# Fitting a helical minibinder to a Vibrio YhcH/YjgK/YiaL protein

A surface that mixes acidic side chains, greasy patches and polar backbone poses a chemical problem: covering the greasy parts can also strip water from their polar neighbours. Here that surface belongs to a YhcH/YjgK/YiaL family protein from an unclassified Vibrio, and the binder has two helices and 63 residues.

Target sequence: MHCSDIHSLDNNNLIHQFISRALKLELSSLELGVTKIDEDHFFVVKVHDNDRALDDSQIEIHRSYIDVHLVLAGQETLTYAIKPATSAFMDGKKFDNDVEFVESVNNEQSVTLNEGEFVVFYPGEWHRPMVSKSGGQPINKVVIKIDSSLYNSTSSHS

Starting binder: MRERRRRFLERLFARFERQLQQALEAFEKNGGNFSNLISMFEYYLKRFEQQLKRFEREYEREQ

Folding the sequences together gives this model.
């Protein structure tokens, strides 16, 4: 789990390199929904929707994809767990469509993103996007999805 | 079924319906790109299915 913004991208950070590539799409002008950069390995989901109260939400976790949640307009609060999921959970679940959901996790924390800010969640990291006290606030955002196979392959090359 | 669980299901279905409407709107704006429509549908349907399966497991455990 790591937070930054589009004005502070580090060319030596591999995830920031992927974010820079996604920014070349002119994210604000994209149509809602899925835009592929490298097929199902690297794509962007553009979202315009209202946030929701905690009671109307689920916590999610991925096995293969890295999530980058980047705010384009409005303000997004997400919650997350400081500790990653246990090996028992990760090995014991099917992760159909690379996702599992739970209703609660221990030591849930929050982060609030303003326009141009993002948070990165690696595989095994619990997160609950788009929440607020009462829900109903509109957010324009993207979720950048990066298959960890691309991240691992690239990180092995200098 | 408890009132809280019923409302969660109703909101989950409403969210999925909104996502499908967004897929249709994108299809109209992009000149009828079926590849994009299929990709959006697959993405949202798969997530919706996993959210329902999680809810089913919790419901059965509480019975």
């Amino acid at each position: 789990m790591h937070c930054s913004d589009i004005h502070s991208l580090d060319n030596n950070n591999l995830i920031h390199q992927f974010i820079s590539r996604a920014l070349k799409l002119e994210l604000s002008s994209l149509e809602l929904g899925v835009t592929k950069i490298d097929e199902d390995h690297f794509f962007v989901v553009k979202v315009h929707d209202n946030d929701r109260a905690l009671d109307d939400s689920q916590i999610e976790i991925h096995r293969s994809y890295i999530d980058v949640h980047l705010v384009l307009a409005g303000q997004e609060t997400l919650t997350y767990a400081i500790k990653p999921a246990t090996s028992a959970f990760m090995d014991g679940k099917k992760f159909d469509n690379d996702v599992e959901f739970v209703e609660s996790v221990n030591n849930e924390q929050s982060v609030t993103l303003n326009e141009g800010e993002f948070v990165v969640f690696y595989p095994g990291e619990w997160h609950r996007p788009m929440v607020s006290k009462s829900g109903g606030q509109p957010i324009n955002k993207v979720v950048i999805k990066i298959d960890s196979s691309l991240y691992n392959s690239t990180s092995s090359h200098s | 079924m408890r009132e809280r669980r019923r409302r969660f299901l109703e909101r989950l279905f409403a969210r999925f319906e909104r996502q499908l409407q967004q897929a249709l709107e994108a299809f109209e704006k992009n000149g009828g790109n079926f590849s994009n429509l299929i990709s959006m549908f697959e993405y949202y349907l798969k997530r919706f299915e996993q959210q329902l399966k999680r809810f089913e497991r919790e419901y059965e455990r509480e019975q």

Every structure and binding outcome below is a computer prediction, not a measurement. Each variant makes changes to the parent, the best binder so far, and is compared with it.

## Along the binder's two helices

Q: What do p.Arg11Asp and p.Arg15Lys do in helix 1?

A: The variant comes out behind in the prediction. One change reverses a charge and the other preserves it. Neither parent nor variant can be placed reliably on the target, so contacts offer no explanation.

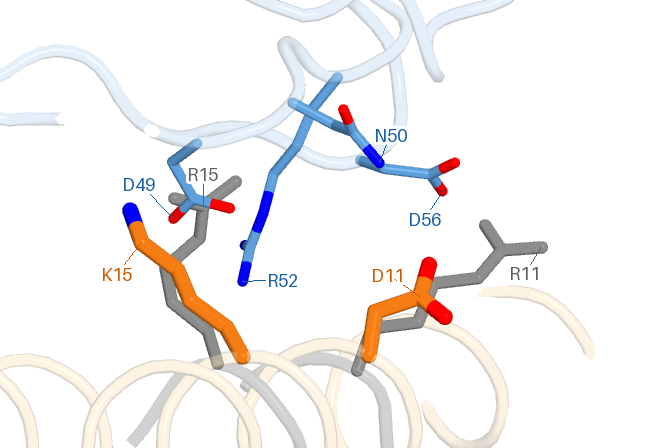
Changes p.Arg11Asp and p.Arg15Lys with target Asp49, Asn50, Arg52 and Asp56; old side chains are gray, new ones orange and target residues blue. Dashes in these pictures mark polar contacts in a single prediction; a bond that most other predictions lack is treated as absent in the text.

Q: How about p.Arg4Trp with p.Lys46Arg?

A: This pair also falls behind. Helix 1 gains an aromatic ring and helix 2 keeps its charge, but the binder's placement remains uncertain.

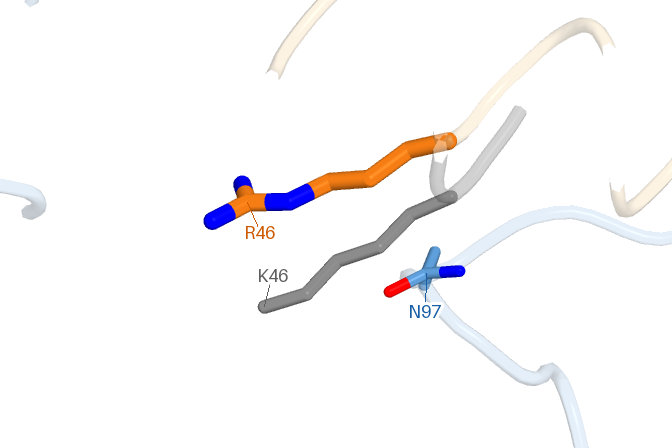
Change p.Lys46Arg with target Asn97.

Q: What follows from p.Gln50Lys and p.Gln51Ala?

A: The prediction puts them behind the parent. Neighbouring amides in helix 2 give way to a positive charge and a methyl group, with no dependable interface to interpret.

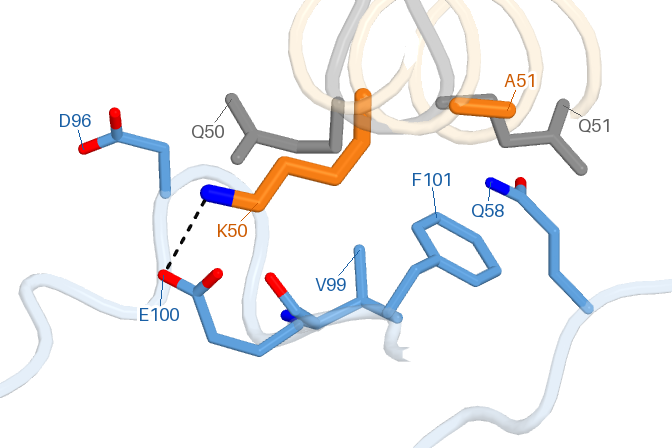
Changes p.Gln50Lys and p.Gln51Ala with target Gln58, Asp96 and Phe101.

Q: And p.Tyr43Trp with p.Gln51Thr?

A: Again the variant comes out behind. A larger ring and a shorter polar side chain leave the docking unresolved.

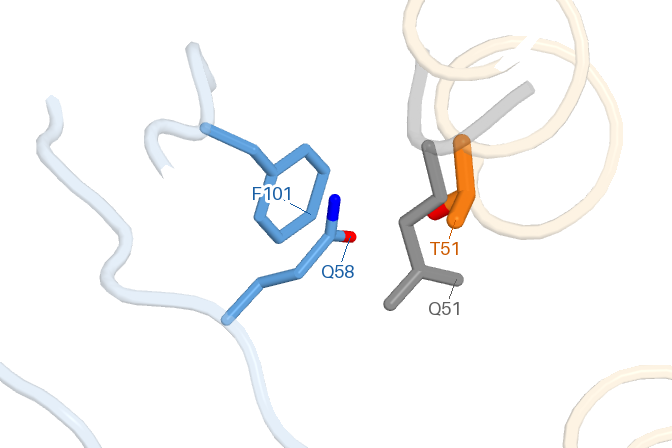
Change p.Gln51Thr with target Gln58 and Phe101.

## Across the site, from target Asp49 to Phe101

Q: How do p.Arg18Ser and p.Arg57Lys fare?

A: They finish about level with the parent, which stays. Removing one positive charge and conserving another produces no trustworthy placement.

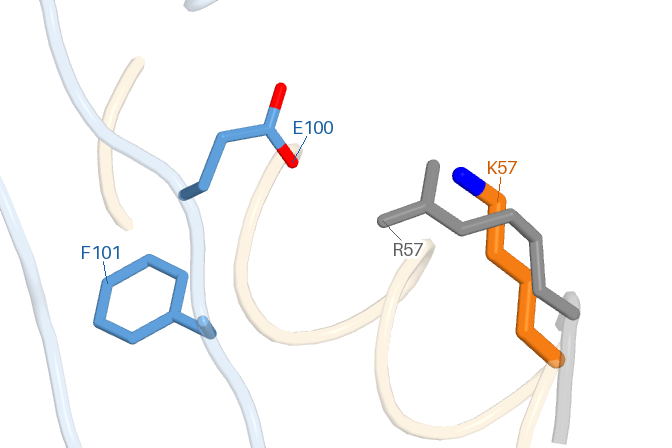
Change p.Arg57Lys with target Glu100 and Phe101.

Q: What about p.Arg18Gln with p.Lys53Arg?

A: This variant lands behind in the prediction. It sheds the same charge at binder position 18, but the complex is too uncertain to explain the different result.

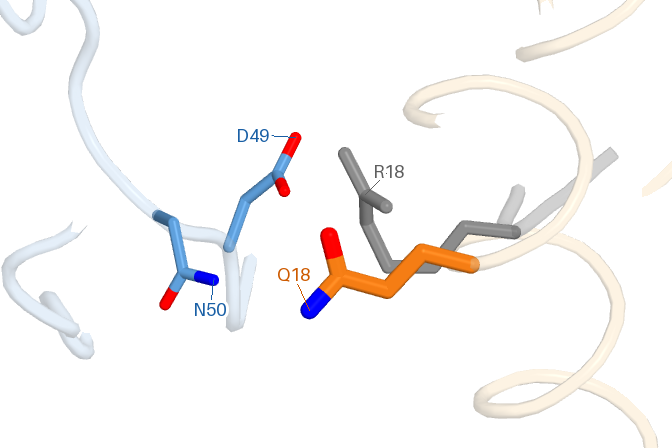
Change p.Arg18Gln with target Asp49 and Asn50.

Q: What happens with p.Arg11Asn and p.Met40Thr?

A: The variant comes out far ahead in the prediction, and both changes are carried forward. The binder now has a well-defined position. Its Asn11 hydrogen-bonds to target Asp56, while its Thr40 rests against target Gly33 and hydrogen-bonds to the backbone of Val34.

Glycine has no side chain, so a small hydroxyl-bearing residue plausibly lets the helix approach and satisfy the nearby backbone. Because the changes arrive together, neither earns sole credit.

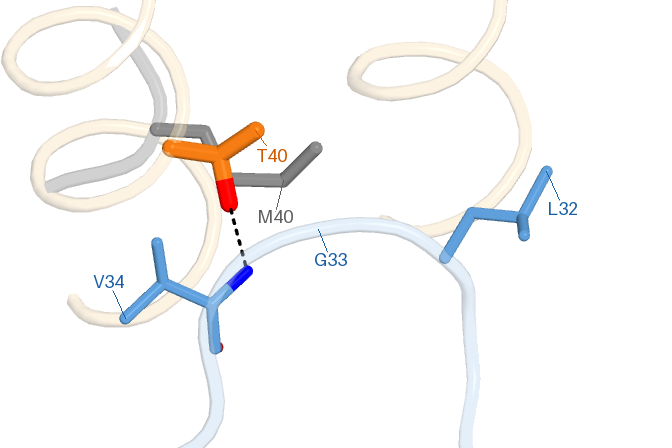
Change p.Met40Thr with target Leu32, Gly33 and Val34.

Q: Where do p.Arg47Tyr and p.Arg54Phe leave the design?

A: Roughly level, so neither is kept. Binder Tyr47 replaces a salt bridge to target Glu60 with a hydrogen bond and touches Phe101. Binder Phe54 loses arginine's hydrogen bond to the target's Phe101 backbone but extends to Gln58 and Glu103. Added packing may offset these losses and those at target Asp56.

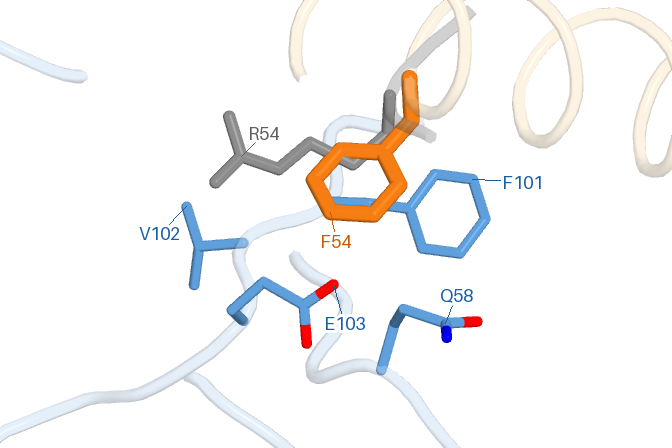
Change p.Arg54Phe with target Gln58, Phe101, Val102 and Glu103.

Q: What of p.Lys53Tyr with p.Arg54Val?

A: The prediction is about even, and the parent stands. Binder Lys53 only grazes target Asp96, and tyrosine finds no lasting partner. Binder Val54 still meets target Phe101 without the backbone hydrogen bond, suggesting that this bond is dispensable.

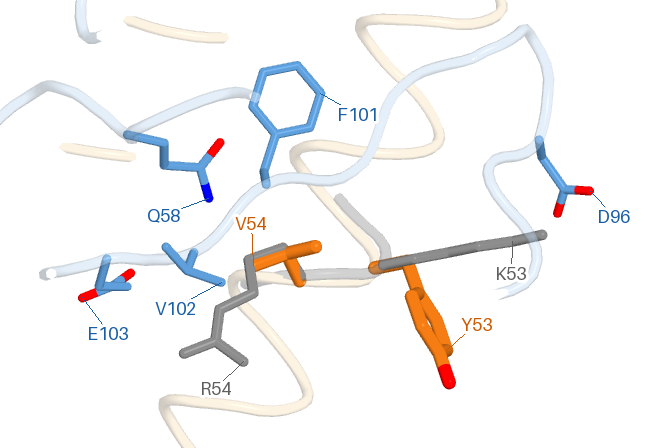
Changes p.Lys53Tyr and p.Arg54Val with target Asp96, Phe101 and Val102.

## The target's aspartates and the strand at Val34

Q: How does the design respond to p.Arg4Tyr and p.Arg18Trp?

A: It comes out behind. Binder position 4 loses its salt bridge to target Glu103, and position 18 loses its bridge to target Asp49. The tryptophan lies against Asp49 and hydrogen-bonds to the target's His48 backbone, which apparently does not make up for the charge pairing.

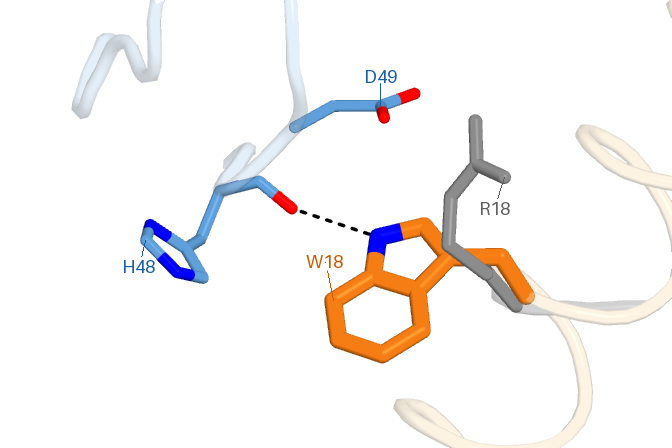
Change p.Arg18Trp with target His48 and Asp49.

Q: What do p.Thr40Tyr and p.Gln51Leu bring?

A: The variant falls far behind in the prediction and no longer docks reliably. In the parent, Thr40 sits against the target backbone, while Gln51 hydrogen-bonds with target Gln58 and touches Phe101. Tyrosine may be too bulky, leucine may suit its partly polar surroundings poorly, or both.

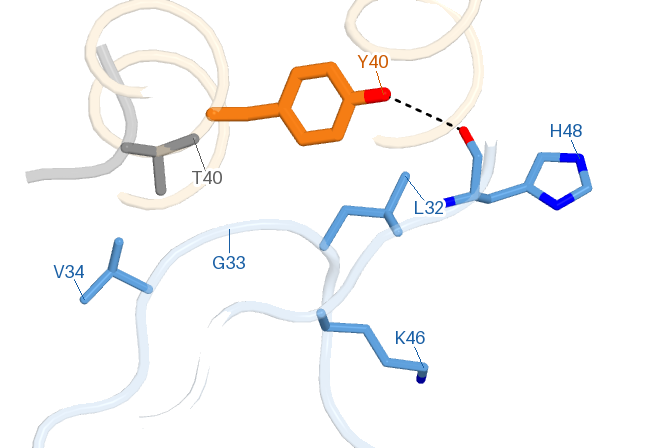
Change p.Thr40Tyr with target Leu32, Gly33, Val34, Lys46 and His48.

Q: And p.Asn36Leu with p.Lys46Ser?

A: The result is a near tie, and neither is adopted. Binder Leu36 gives up a hydrogen bond to the target's Val34 backbone and merely brushes that region. Binder Ser46 touches target Asn97 as lysine does. Rearranged salt bridges from helix 1 may compensate.

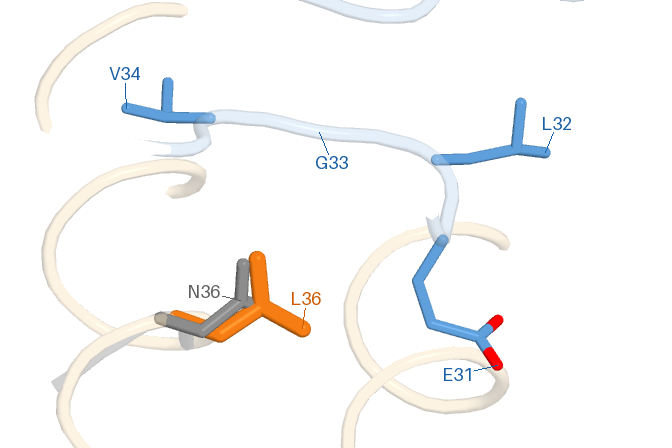
Change p.Asn36Leu with target Glu31, Leu32, Gly33 and Val34.

Q: What comes of p.Arg15Ala and p.Tyr43Leu?

A: They come out far behind, and the placement becomes uncertain. The parent's Tyr43 covers target Val34, Phe43 and Val45, a hydrophobic patch that suits a broad ring. Its Arg15 pairs with target Asp56, although close to the positive Arg52. Either loss could be responsible.

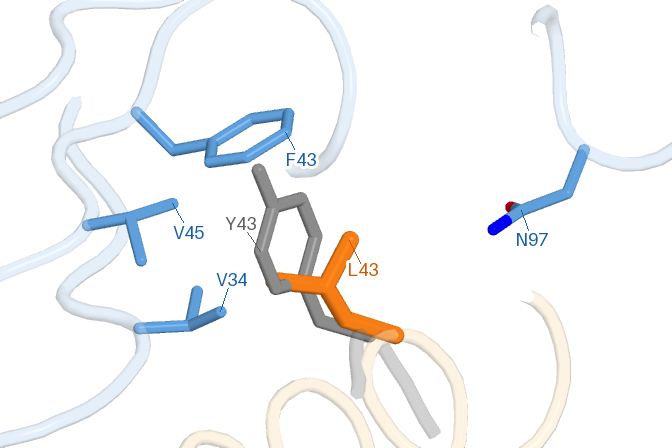
Change p.Tyr43Leu with target Val34, Phe43, Val45 and Asn97.

Q: How do p.Asn11Phe and p.Arg18Gln compare with the parent?

A: The prediction places them behind. Binder Phe11 still touches target Asp56 but cannot hydrogen-bond to it, and binder Gln18 turns the salt bridge with target Asp49 into a hydrogen bond. Both carboxylates probably get less suitable partners.

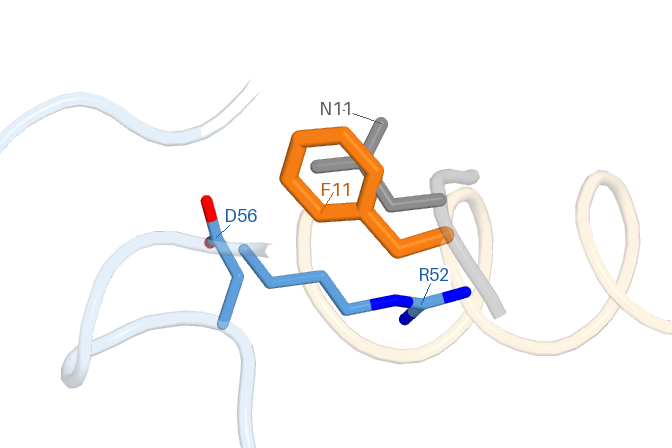
Change p.Asn11Phe with target Arg52 and Asp56.

## The two ends of helix 2

Q: What is the effect of p.Asn36Lys with p.Glu58Arg?

A: This variant comes out ahead and becomes the parent. Binder Lys36 keeps the hydrogen bond to the target's Val34 backbone and adds others to Thr35 and the Glu31 backbone. Binder Arg58 puts a positive charge against target Glu103 in place of a negative one. Longer reach and reduced repulsion could both contribute.

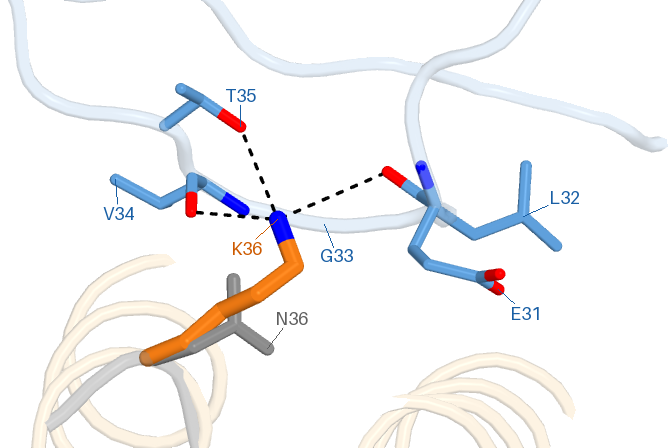
Change p.Asn36Lys with target Glu31, Val34 and Thr35.

Q: Where do p.Arg54Trp and p.Arg58Met land?

A: About level, leaving the parent in place. Binder Trp54 keeps the hydrogen bond to the target's Phe101 backbone and reaches Gln58, but loses a salt bridge to Glu103, which binder Met58 only skims. Packing again seems to trade evenly against polar contact.

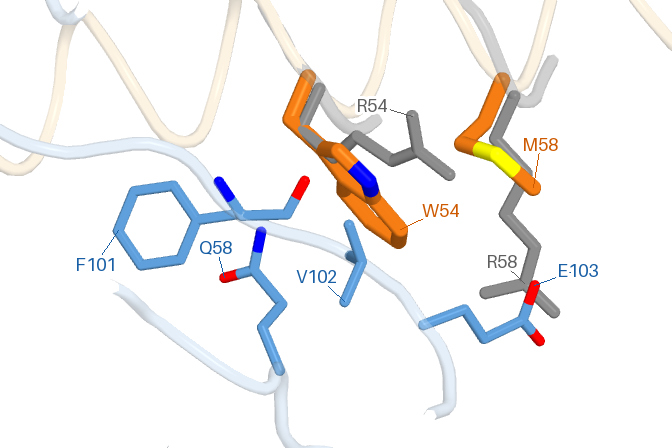
Changes p.Arg54Trp and p.Arg58Met with target Gln58, Phe101 and Glu103.

Q: What happens with p.Ala26Arg and p.Thr40Phe?

A: The pair ends far behind in the prediction. Binder Arg26 gains a salt bridge to target Glu31, but binder Phe40 holds no stable contact, and binder Lys36 loses its hydrogen bonds to the target backbone. Methionine, tyrosine and phenylalanine at position 40 all accompany much poorer predictions, suggesting a size limit, though none is tested alone.

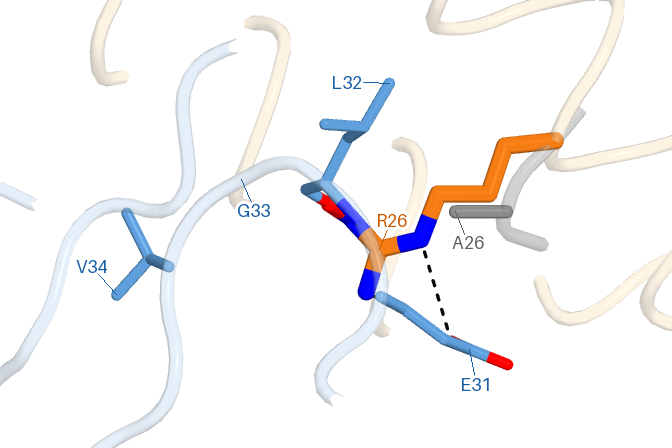
Change p.Ala26Arg with target Glu31, Leu32, Gly33 and Val34.

Q: How do p.Arg5Asp and p.Arg54Ala fare?

A: They come out ahead, and both are kept. Binder position 5 has no persistent target contact before or after. Binder Ala54 retains only the contact with target Phe101, whose backbone now hydrogen-bonds to binder Arg57. Fewer arginines may ease repulsion within the binder, but the contacts do not clearly explain the gain.

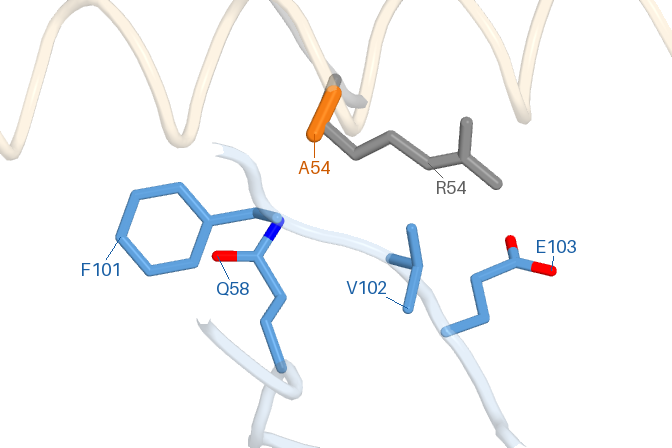
Change p.Arg54Ala with target Gln58, Phe101, Val102 and Glu103.

## The whole interface

The best design carries p.Arg5Asp, p.Arg11Asn, p.Asn36Lys, p.Met40Thr, p.Arg54Ala and p.Glu58Arg. It comes out far ahead of the start in the prediction, with a confidently modelled interface.

Final binder: MRERDRRFLENLFARFERQLQQALEAFEKNGGNFSKLISTFEYYLKRFEQQLKAFERRYEREQ

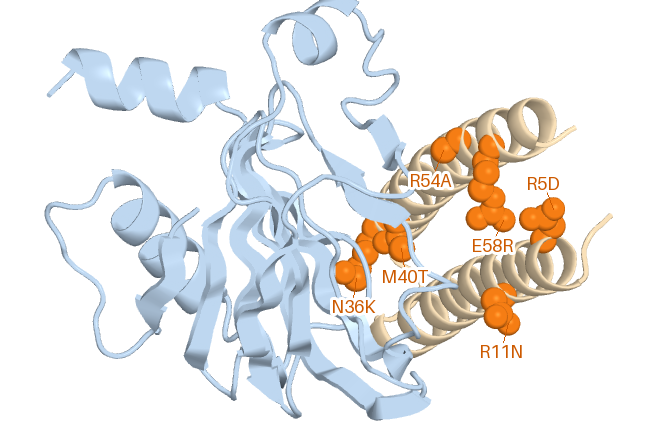
The final complex, with the target pale blue, the binder pale orange and side chains that differ from the start as orange spheres.

What does this target want? Since every variant pairs two changes, preferences at single positions are inferences. The predictions favor hydrogen-bond donors along the target backbone from Glu31 to Val34: a small threonine at binder position 40 and a long lysine at 36. Beside them, the binder's aromatic Tyr43 covers the hydrophobic patch, and its Gln51 meets target Gln58 and Phe101.

Around this centre, they favor polar or positive partners for the target's acids: binder Arg7 and Asn11 for Asp56, Arg18 for Asp49, Arg47 for Glu60, Arg57 for Glu100, and Arg58 and Arg61 for Glu103. Binder position 54 accepts side chains of many sizes, and alanine suffices.

The predictions disfavor variants that put bulk at binder position 40, replace Asn11 or Arg18 with an aromatic ring, or remove Tyr43 and Arg15 together.